Client: The target is the phage gp6-like head-tail connector protein from Fructilactobacillus fructivorans.

Target sequence: MPELNDFKDTIKVLGNDEDSLLQGYLNVAEANVQNAVGSNVPGFFERDEIRDAYNICVYSLAGAFYTYRIALSDTPTYDVSFTYKSLIGFMRSKYDVLESEQNEDDDNG

Starting nanobody, numbered sequentially: QVQLVESGGGLVQAGGSLRLSCAASGSISGVLSMGWYRQAPGKQRELVAAIYIKGIILYADSVKGRFTLSRDNAKNTVYLQMNSLKPEDTAVYYCNVDRFIDYWGQGTQVTVSS

Folding the sequences together gives this model.
């Protein structure tokens, strides 16, 4: 799962002066990634085959926020990196299969 | 601020092999990922293989077991070894470096004939 110290290592930030800001970027980035993929498969982002892609995707978006210091009240359709786009696509492809299987397992009564 | 020099593309028969290389220079500290994307005519650019922070490597499902990504840290170069090539691998292959902004190479054509 995304962690502040891993994120700080990724963006090469030393010291603790910006910890509250960086945690805020992580929280917003996590929400955005989860909304883009889906929330109806319990534990999806903790699965071994997903976890690394999820963490990298969150750090890609949060790192962009930090690099540009973008105000989150704006709604730019500014091009996010291909890391973000490709990892969303990767996770969605796995997510959609699992969600479909989950719905098909419901009825046995 | 990141310059990418690609080489190694070309025409090859199905079942053949090619090796792509991409050398990065310039401001390469703090790289999130480095790797290869490809774009076939009429299709979206897609991930082929990339190495990320902490040495994590991801491959597209369509190339797993056939393609191998490697990196020479001393030269800041990534290599894509493409074996058992199929006509559906035909595309322009682009090197990418992600420093929270995308940097792209010029692209190199790979054409696999049957």
């Amino acid at each position: 799962m995304p962690e502040l110290n891993d994120f700080k290592d990724t963006i090469k930030v030393l010291g603790n002066d910006e910890d509250s800001l960086l945690q805020g970027y992580l929280n917003v980035a996590e929400a955005n990634v989860q909304n883009a993929v889906g929330s109806n498969v319990p534990g999806f982002f903790e699965r071994d085959e997903i976890r690394d892609a999820y963490n990298i995707c969150v750090y890609s978006l949060a790192g962009a926020f930090y690099t540009y210091r973008i105000a989150l009240s704006d709604t730019p359709t500014y091009d996010v990196s291909f890391t973000y786009k490709s990892l969303i696509g990767f996770m969605r492809s796995k997510y959609d299969v699992l969600e479909s299987e989950q719905n098909e397992d419901d009825d046995n009564g | 601020q990141v310059q990418l020099v690609e080489s190694g593309g070309g025409l090859v028969q199905a079942g053949g092999s090619l090796r792509l290389s991409c050398a990065a220079s310039g401001s390469i500290s703090g790289v999130l990922s480095m790797g290869w994307y490809r774009q076939a005519p009429g299709k979206q650019r897609e991930l082929v293989a990339a190495i990320y922070i902490k040495g994590i490597i991801l491959y597209a499902d369509s190339v797993k077991g056939r393609f191998t990504l490697s990196r020479d840290n001393a030269k800041n170069t990534v290599y894509l070894q493409m074996n058992s090539l199929k006509p559906e691998d035909t595309a322009v292959y682009y090197c990418n470096v992600d420093r929270f902004i995308d940097y792209w190479g010029q692209g190199t054509q790979v054409t696999v004939s049957s």

Consultant: All the structures we discuss, and every gain, loss or neutral effect, are computational estimates rather than measurements.

Client: What does the first step, D98L with F100M in CDR3, do?

Consultant: It ranks far lower than the starting design, our reference. Binder Asp98 hydrogen-bonds to target Ser81 and Thr83, while Phe100 rests against target Ile11, Ser60 and Gly63. Leucine cannot make those bonds and methionine lacks the ring; together they yield no reliable pose.

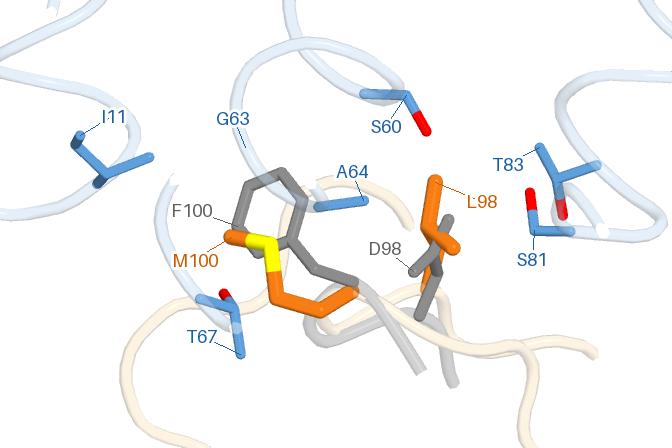
D98L and F100M near target Ile11, Ser60 and Thr83, with old side chains gray, new ones orange and target residues blue. Only one of the repeated predictions is pictured each time, with dashes for its possible hydrogen bonds; the discussion ignores those that don't recur across predictions.

Client: What about S33G in CDR1 with D98F?

Consultant: The predicted effect is negative. Gly33 loses serine's hydrogen bond to target Thr83, and Phe98 replaces aspartate's bonds with packing against target Ser60, Ser81 and Thr83. Binder Asn96 gains a bond to Thr83, apparently too little compensation.

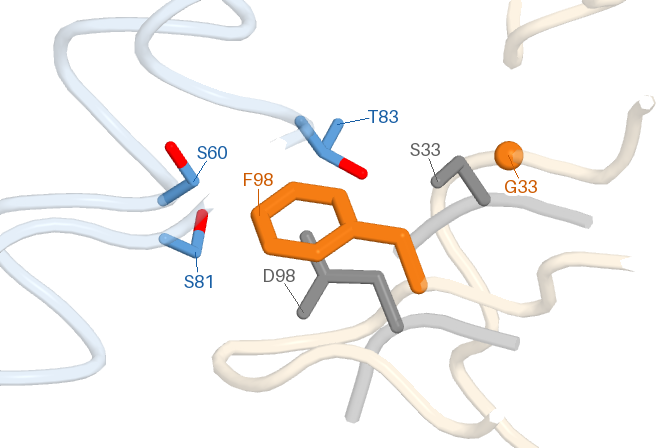
S33G and D98F with target Ser60, Ser81 and Thr83.

Client: And I56E in CDR2 with F100H?

Consultant: That pair is expected to reduce affinity sharply, and its placement is uncertain. Binder Ile56 lies against the target's Asp52 and Ile56, where glutamate could meet both a like charge and a greasy surface. Histidine also makes position 100 more polar, so either could be responsible.

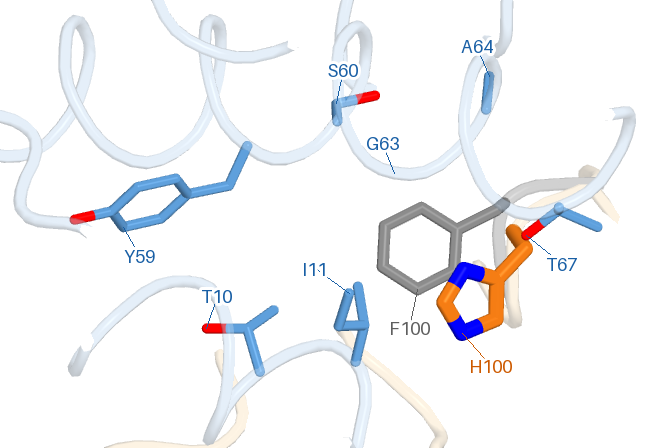
F100H overlaid on the earlier pose, near target Ile11, Ser60 and Gly63.

Client: How does D98E alone fare?

Consultant: It ranks lower. Glutamate keeps the charge and the bond to target Thr83, but bonds to Ser60 instead of Ser81, while binder Phe100 trades target Ser60 for Thr67. Aspartate's shorter reach seems to fit better.

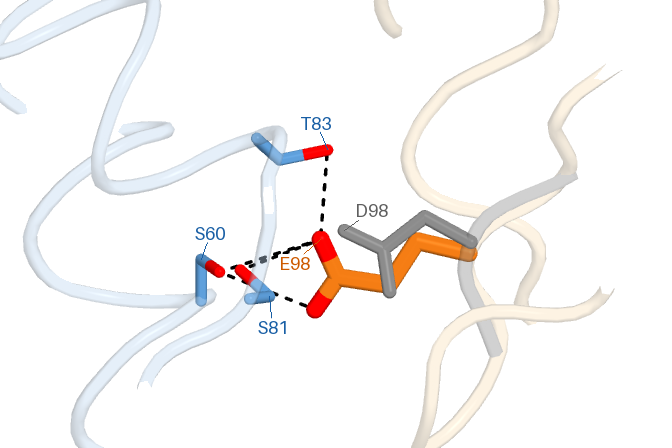
D98E with target Ser60, Ser81 and Thr83.

Client: What happens with L32D in CDR1?

Consultant: The predicted effect is strongly negative, with no dependable pose. Binder Leu32 nestles against target Ile56, Ser60 and Thr83, and burying a charge there is probably costly.

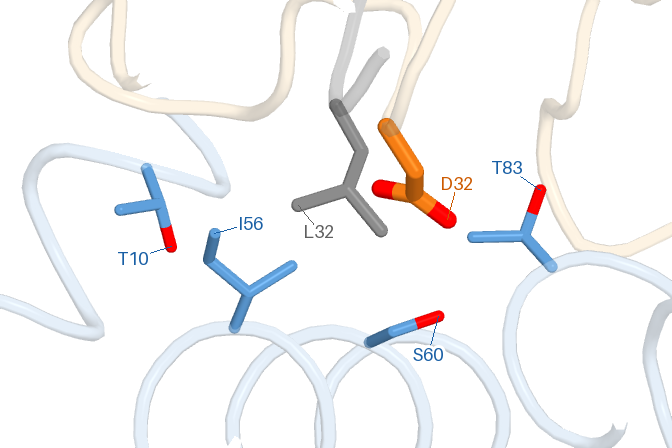
L32D with target Ile56, Ser60 and Thr83.

Client: And F100V by itself?

Consultant: This substitution is expected to reduce affinity. Valine still meets target Ile11 and Gly63, exchanging Ser60 for Ala64, and binder Ile101 picks up target Thr67. Even so, the smaller side chain probably fills this helical surface less well than a ring.

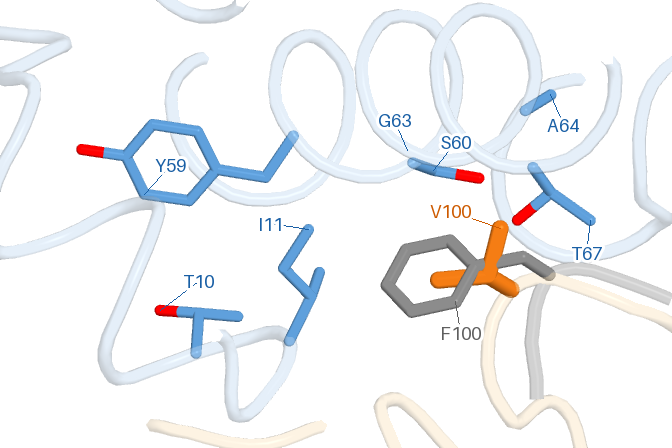
F100V near target Ile11, Gly63 and Ala64.

Client: What does I56V do?

Consultant: It ranks higher and becomes the reference. Valine is one carbon smaller, still hydrophobic, and touches the same target residues, Asp52 and Ile56. The contacts alone don't explain the gain.

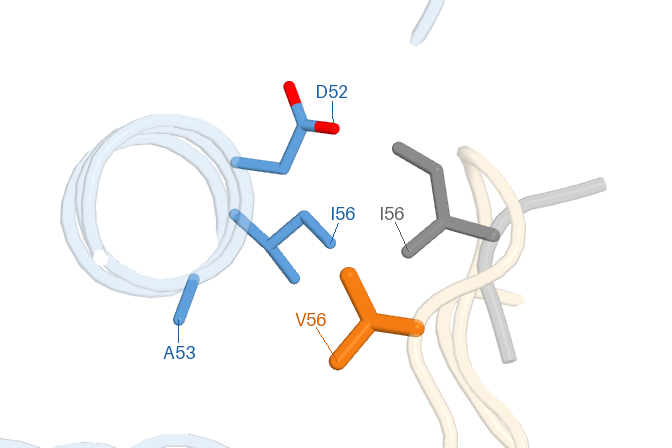
Binder I56V with target Asp52, Ala53 and Ile56.

Client: With Val56 carried forward, what about D98S and D102M in CDR3?

Consultant: The pair ranks far lower and cannot be placed with confidence. It removes Asp98, which bonds to target Ser81 and Thr83, and Asp102, which touches target Ser81 and Phe82 and bonds to the latter's backbone. We cannot divide the blame.

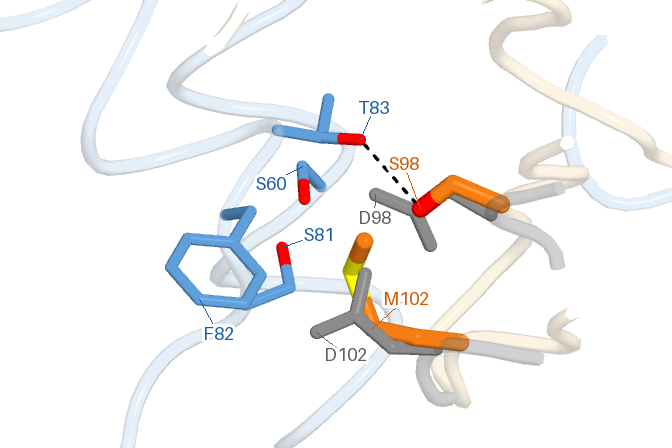
D98S and D102M near target Ser81, Phe82 and Thr83.

Client: And D98P?

Consultant: It is expected to reduce affinity greatly, leaving the pose unresolved. Proline's side chain cannot hydrogen-bond to target Ser81 or Thr83, and its rigid ring may also distort CDR3.

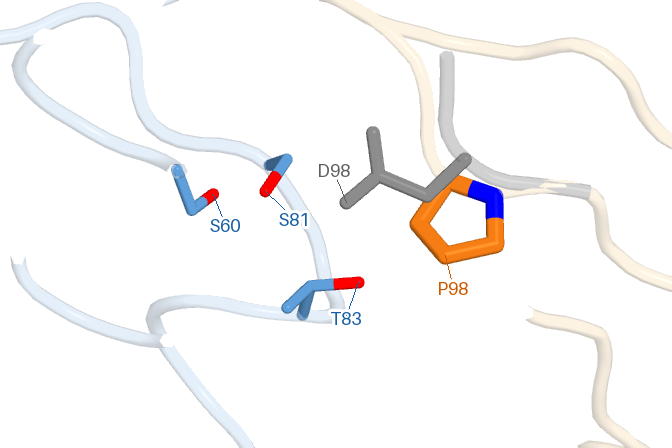
D98P overlaid on the earlier pose, with target Ser60, Ser81 and Thr83.

Client: How about L58V in CDR2 with F100G?

Consultant: The predicted effect is strongly negative, and no convincing complex emerges. Binder Leu58, which touches target Phe90, is shortened, and the ring covering target Ile11, Ser60 and Gly63 disappears. Lost hydrophobic packing at either site could account for it.

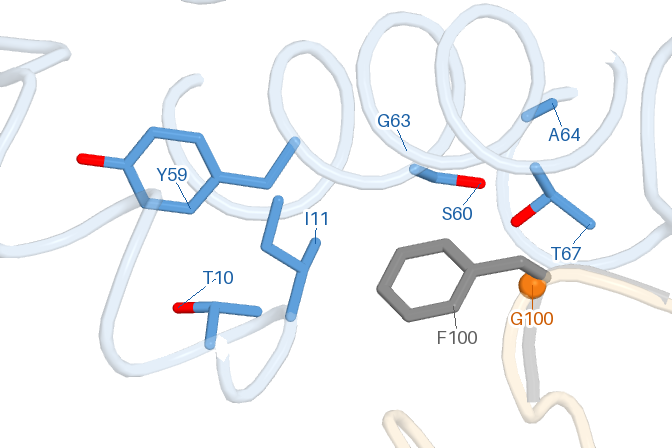
F100G overlaid on the earlier pose, near target Ile11, Ser60 and Gly63.

Client: What does D98R give?

Consultant: A design that ranks far lower, with no trustworthy pose. Arginine is long and positive, and presumably cannot reproduce the compact aspartate's bonds to the hydroxyls of target Ser81 and Thr83.

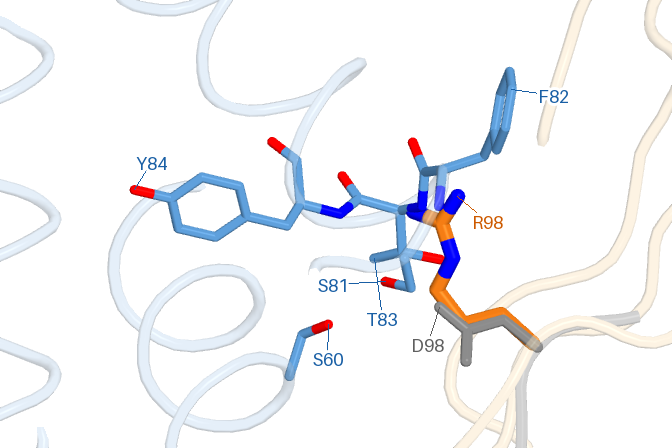
D98R overlaid on the earlier pose, near target Ser81, Phe82 and Thr83.

Client: And L32I with K54G in CDR2?

Consultant: Together they are expected to reduce affinity. Ile32 keeps leucine's contact with target Ser60, but Gly54 gives up lysine's salt bridge to target Asp6 and its packing against target Ile56. Binder Ile53 also leaves that isoleucine. Losing the lysine is the likelier cause, though this pair cannot prove it.

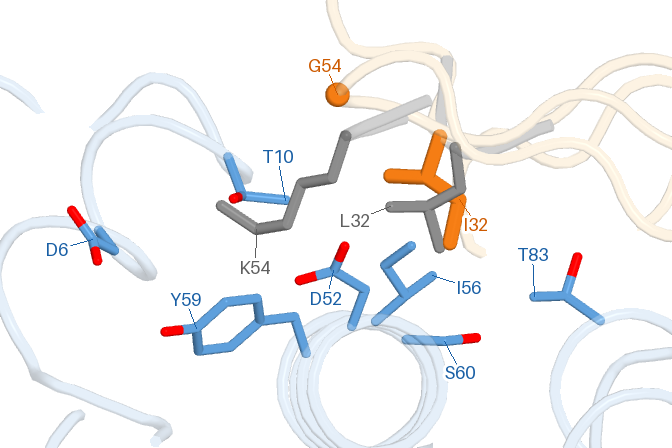
L32I and K54G near target Asp6, Ile56 and Ser60.

Client: What if K54G comes with I53W?

Consultant: That ranks far lower. Binder Ile53 touches target Ile56, whereas tryptophan reaches Asp6, Asp9 and Thr10 and hydrogen-bonds to Asp9. Yet the salt bridge is gone again, and binder Leu58 loses target Phe90. New contacts need not make a better interface.

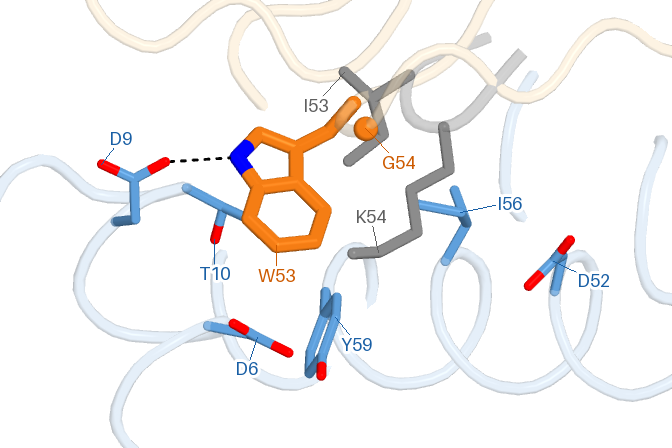
I53W and K54G near target Asp6, Asp9 and Thr10.

Client: And K54N alone?

Consultant: The predicted effect is strongly negative. Asparagine still touches target Ile56 but loses the salt bridge to Asp6, and binder Ile53 and Val56 both lose contact with target Ile56. This isolates the lysine, suggesting its charge and reach help hold CDR2 in place.

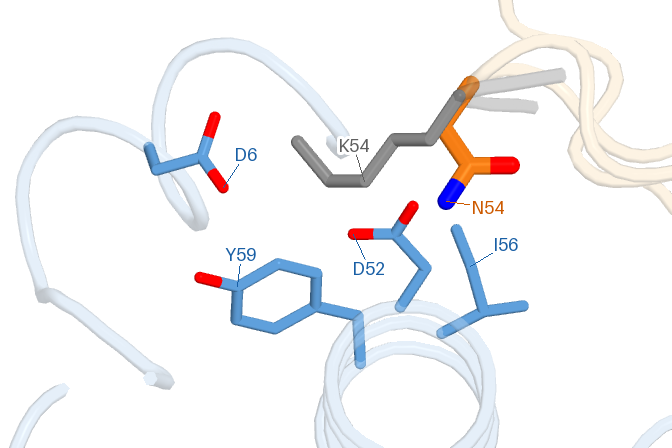
K54N near target Asp6, Asp52 and Ile56.

Client: What about S29T in CDR1 with Y52H in CDR2?

Consultant: This step ranks lower. Either residue at binder position 29 only grazes target Lys12. Binder Tyr52 spans target Ile56, Thr83 and Leu87, while histidine keeps only Ile56, so the smaller, more polar ring is the likelier cause.

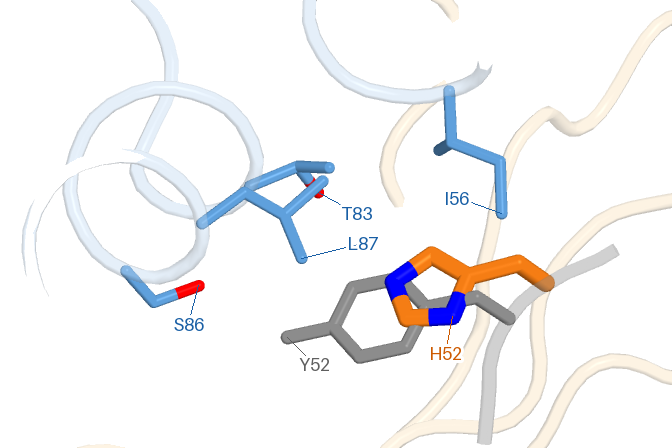
Y52H with target Ile56, Thr83 and Leu87.

Client: And R99K with D102Q, both in CDR3?

Consultant: They are expected to enhance affinity, and both enter the reference. Neither arginine nor lysine at 99 holds a lasting target contact. Gln102 only brushes target Ser81 and Thr83, giving up aspartate's bond to the Phe82 backbone. Binder Asp98 loses its bond to Ser81, while Leu58 gains target Leu87. These contacts don't clearly explain the improvement, and neither substitution can take sole credit.

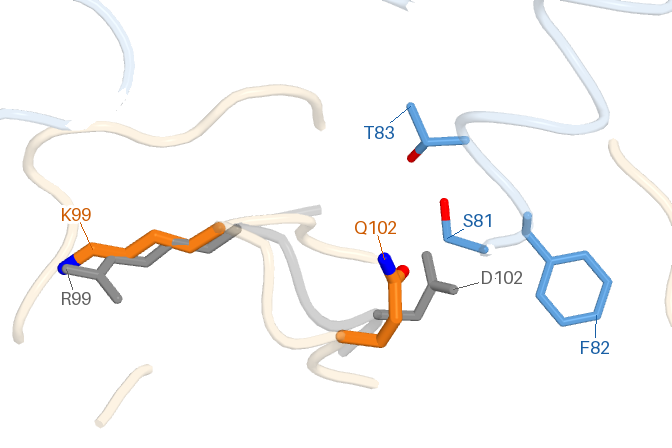
R99K and D102Q with target Ser81, Phe82 and Thr83.

Client: On that background, what do L32I and Y52F do?

Consultant: The predicted effect is positive, so both are carried forward. Ile32 keeps target Ser60 but loses Ile56. Phe52 retains tyrosine's contacts with target Ile56, Thr83 and Leu87. Shedding the hydroxyl may suit this largely hydrophobic patch, although neither substitution is tested alone.

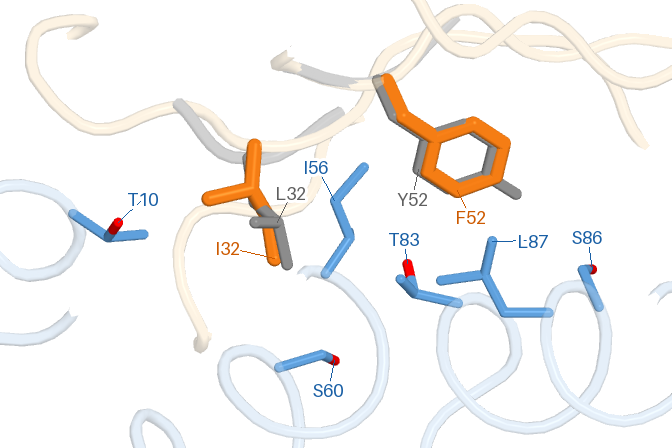
L32I and Y52F near target Ile56, Ser60, Thr83 and Leu87.

Client: And I53K with D98G?

Consultant: They rank far lower, with the binder's position uncertain. Lysine puts a charge where binder Ile53 meets target Ile56, and glycine removes Asp98's hydrogen bond to target Thr83. Either could contribute, and the reference stands.

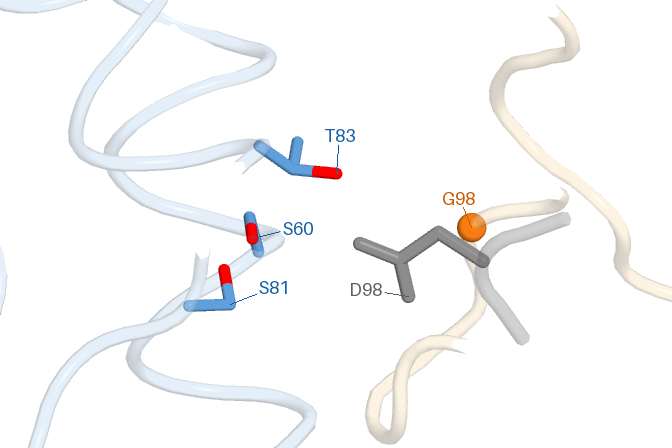
D98G overlaid on the earlier pose, with target Ser60, Ser81 and Thr83.

Client: Which design is best overall?

Consultant: The one carrying L32I, Y52F, I56V, R99K and D102Q. It ranks far higher than the start, with a confidently predicted interface.

Its sequence: QVQLVESGGGLVQAGGSLRLSCAASGSISGVISMGWYRQAPGKQRELVAAIFIKGVILYADSVKGRFTLSRDNAKNTVYLQMNSLKPEDTAVYYCNVDKFIQYWGQGTQVTVSS

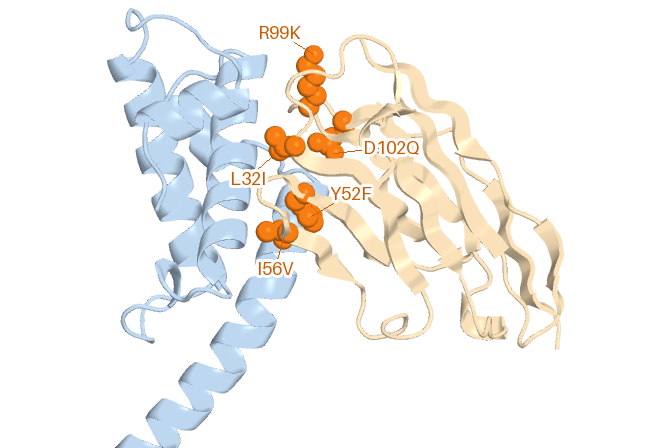
The final complex, with the target pale blue, the binder pale orange and side chains differing from the start as orange spheres.

Client: So what does this target want from a binder?

Consultant: The predictions favor hydrophobic cover for its helices, with well-placed polar anchors. On the binder, that means Phe100 against target Ile11, Ser60, Gly63 and Thr67, and Phe52 against target Ile56, Thr83 and Leu87. Aliphatic side chains suit binder positions 32, 53, 56 and 58, with valine preferred to isoleucine at 56. Framework Tyr37, Arg45 and Trp104 surround target Phe82, though no step tests them.

The anchors are binder Lys54, pairing with target Asp6, and the short, acidic Asp98, bonding to target Thr83; every variant replacing either ranks lower. The predictions argue against a negative charge at 32, a smaller side chain at 100 and, less certainly because they come in pairs, histidine at 52 or charges at 53 and 56.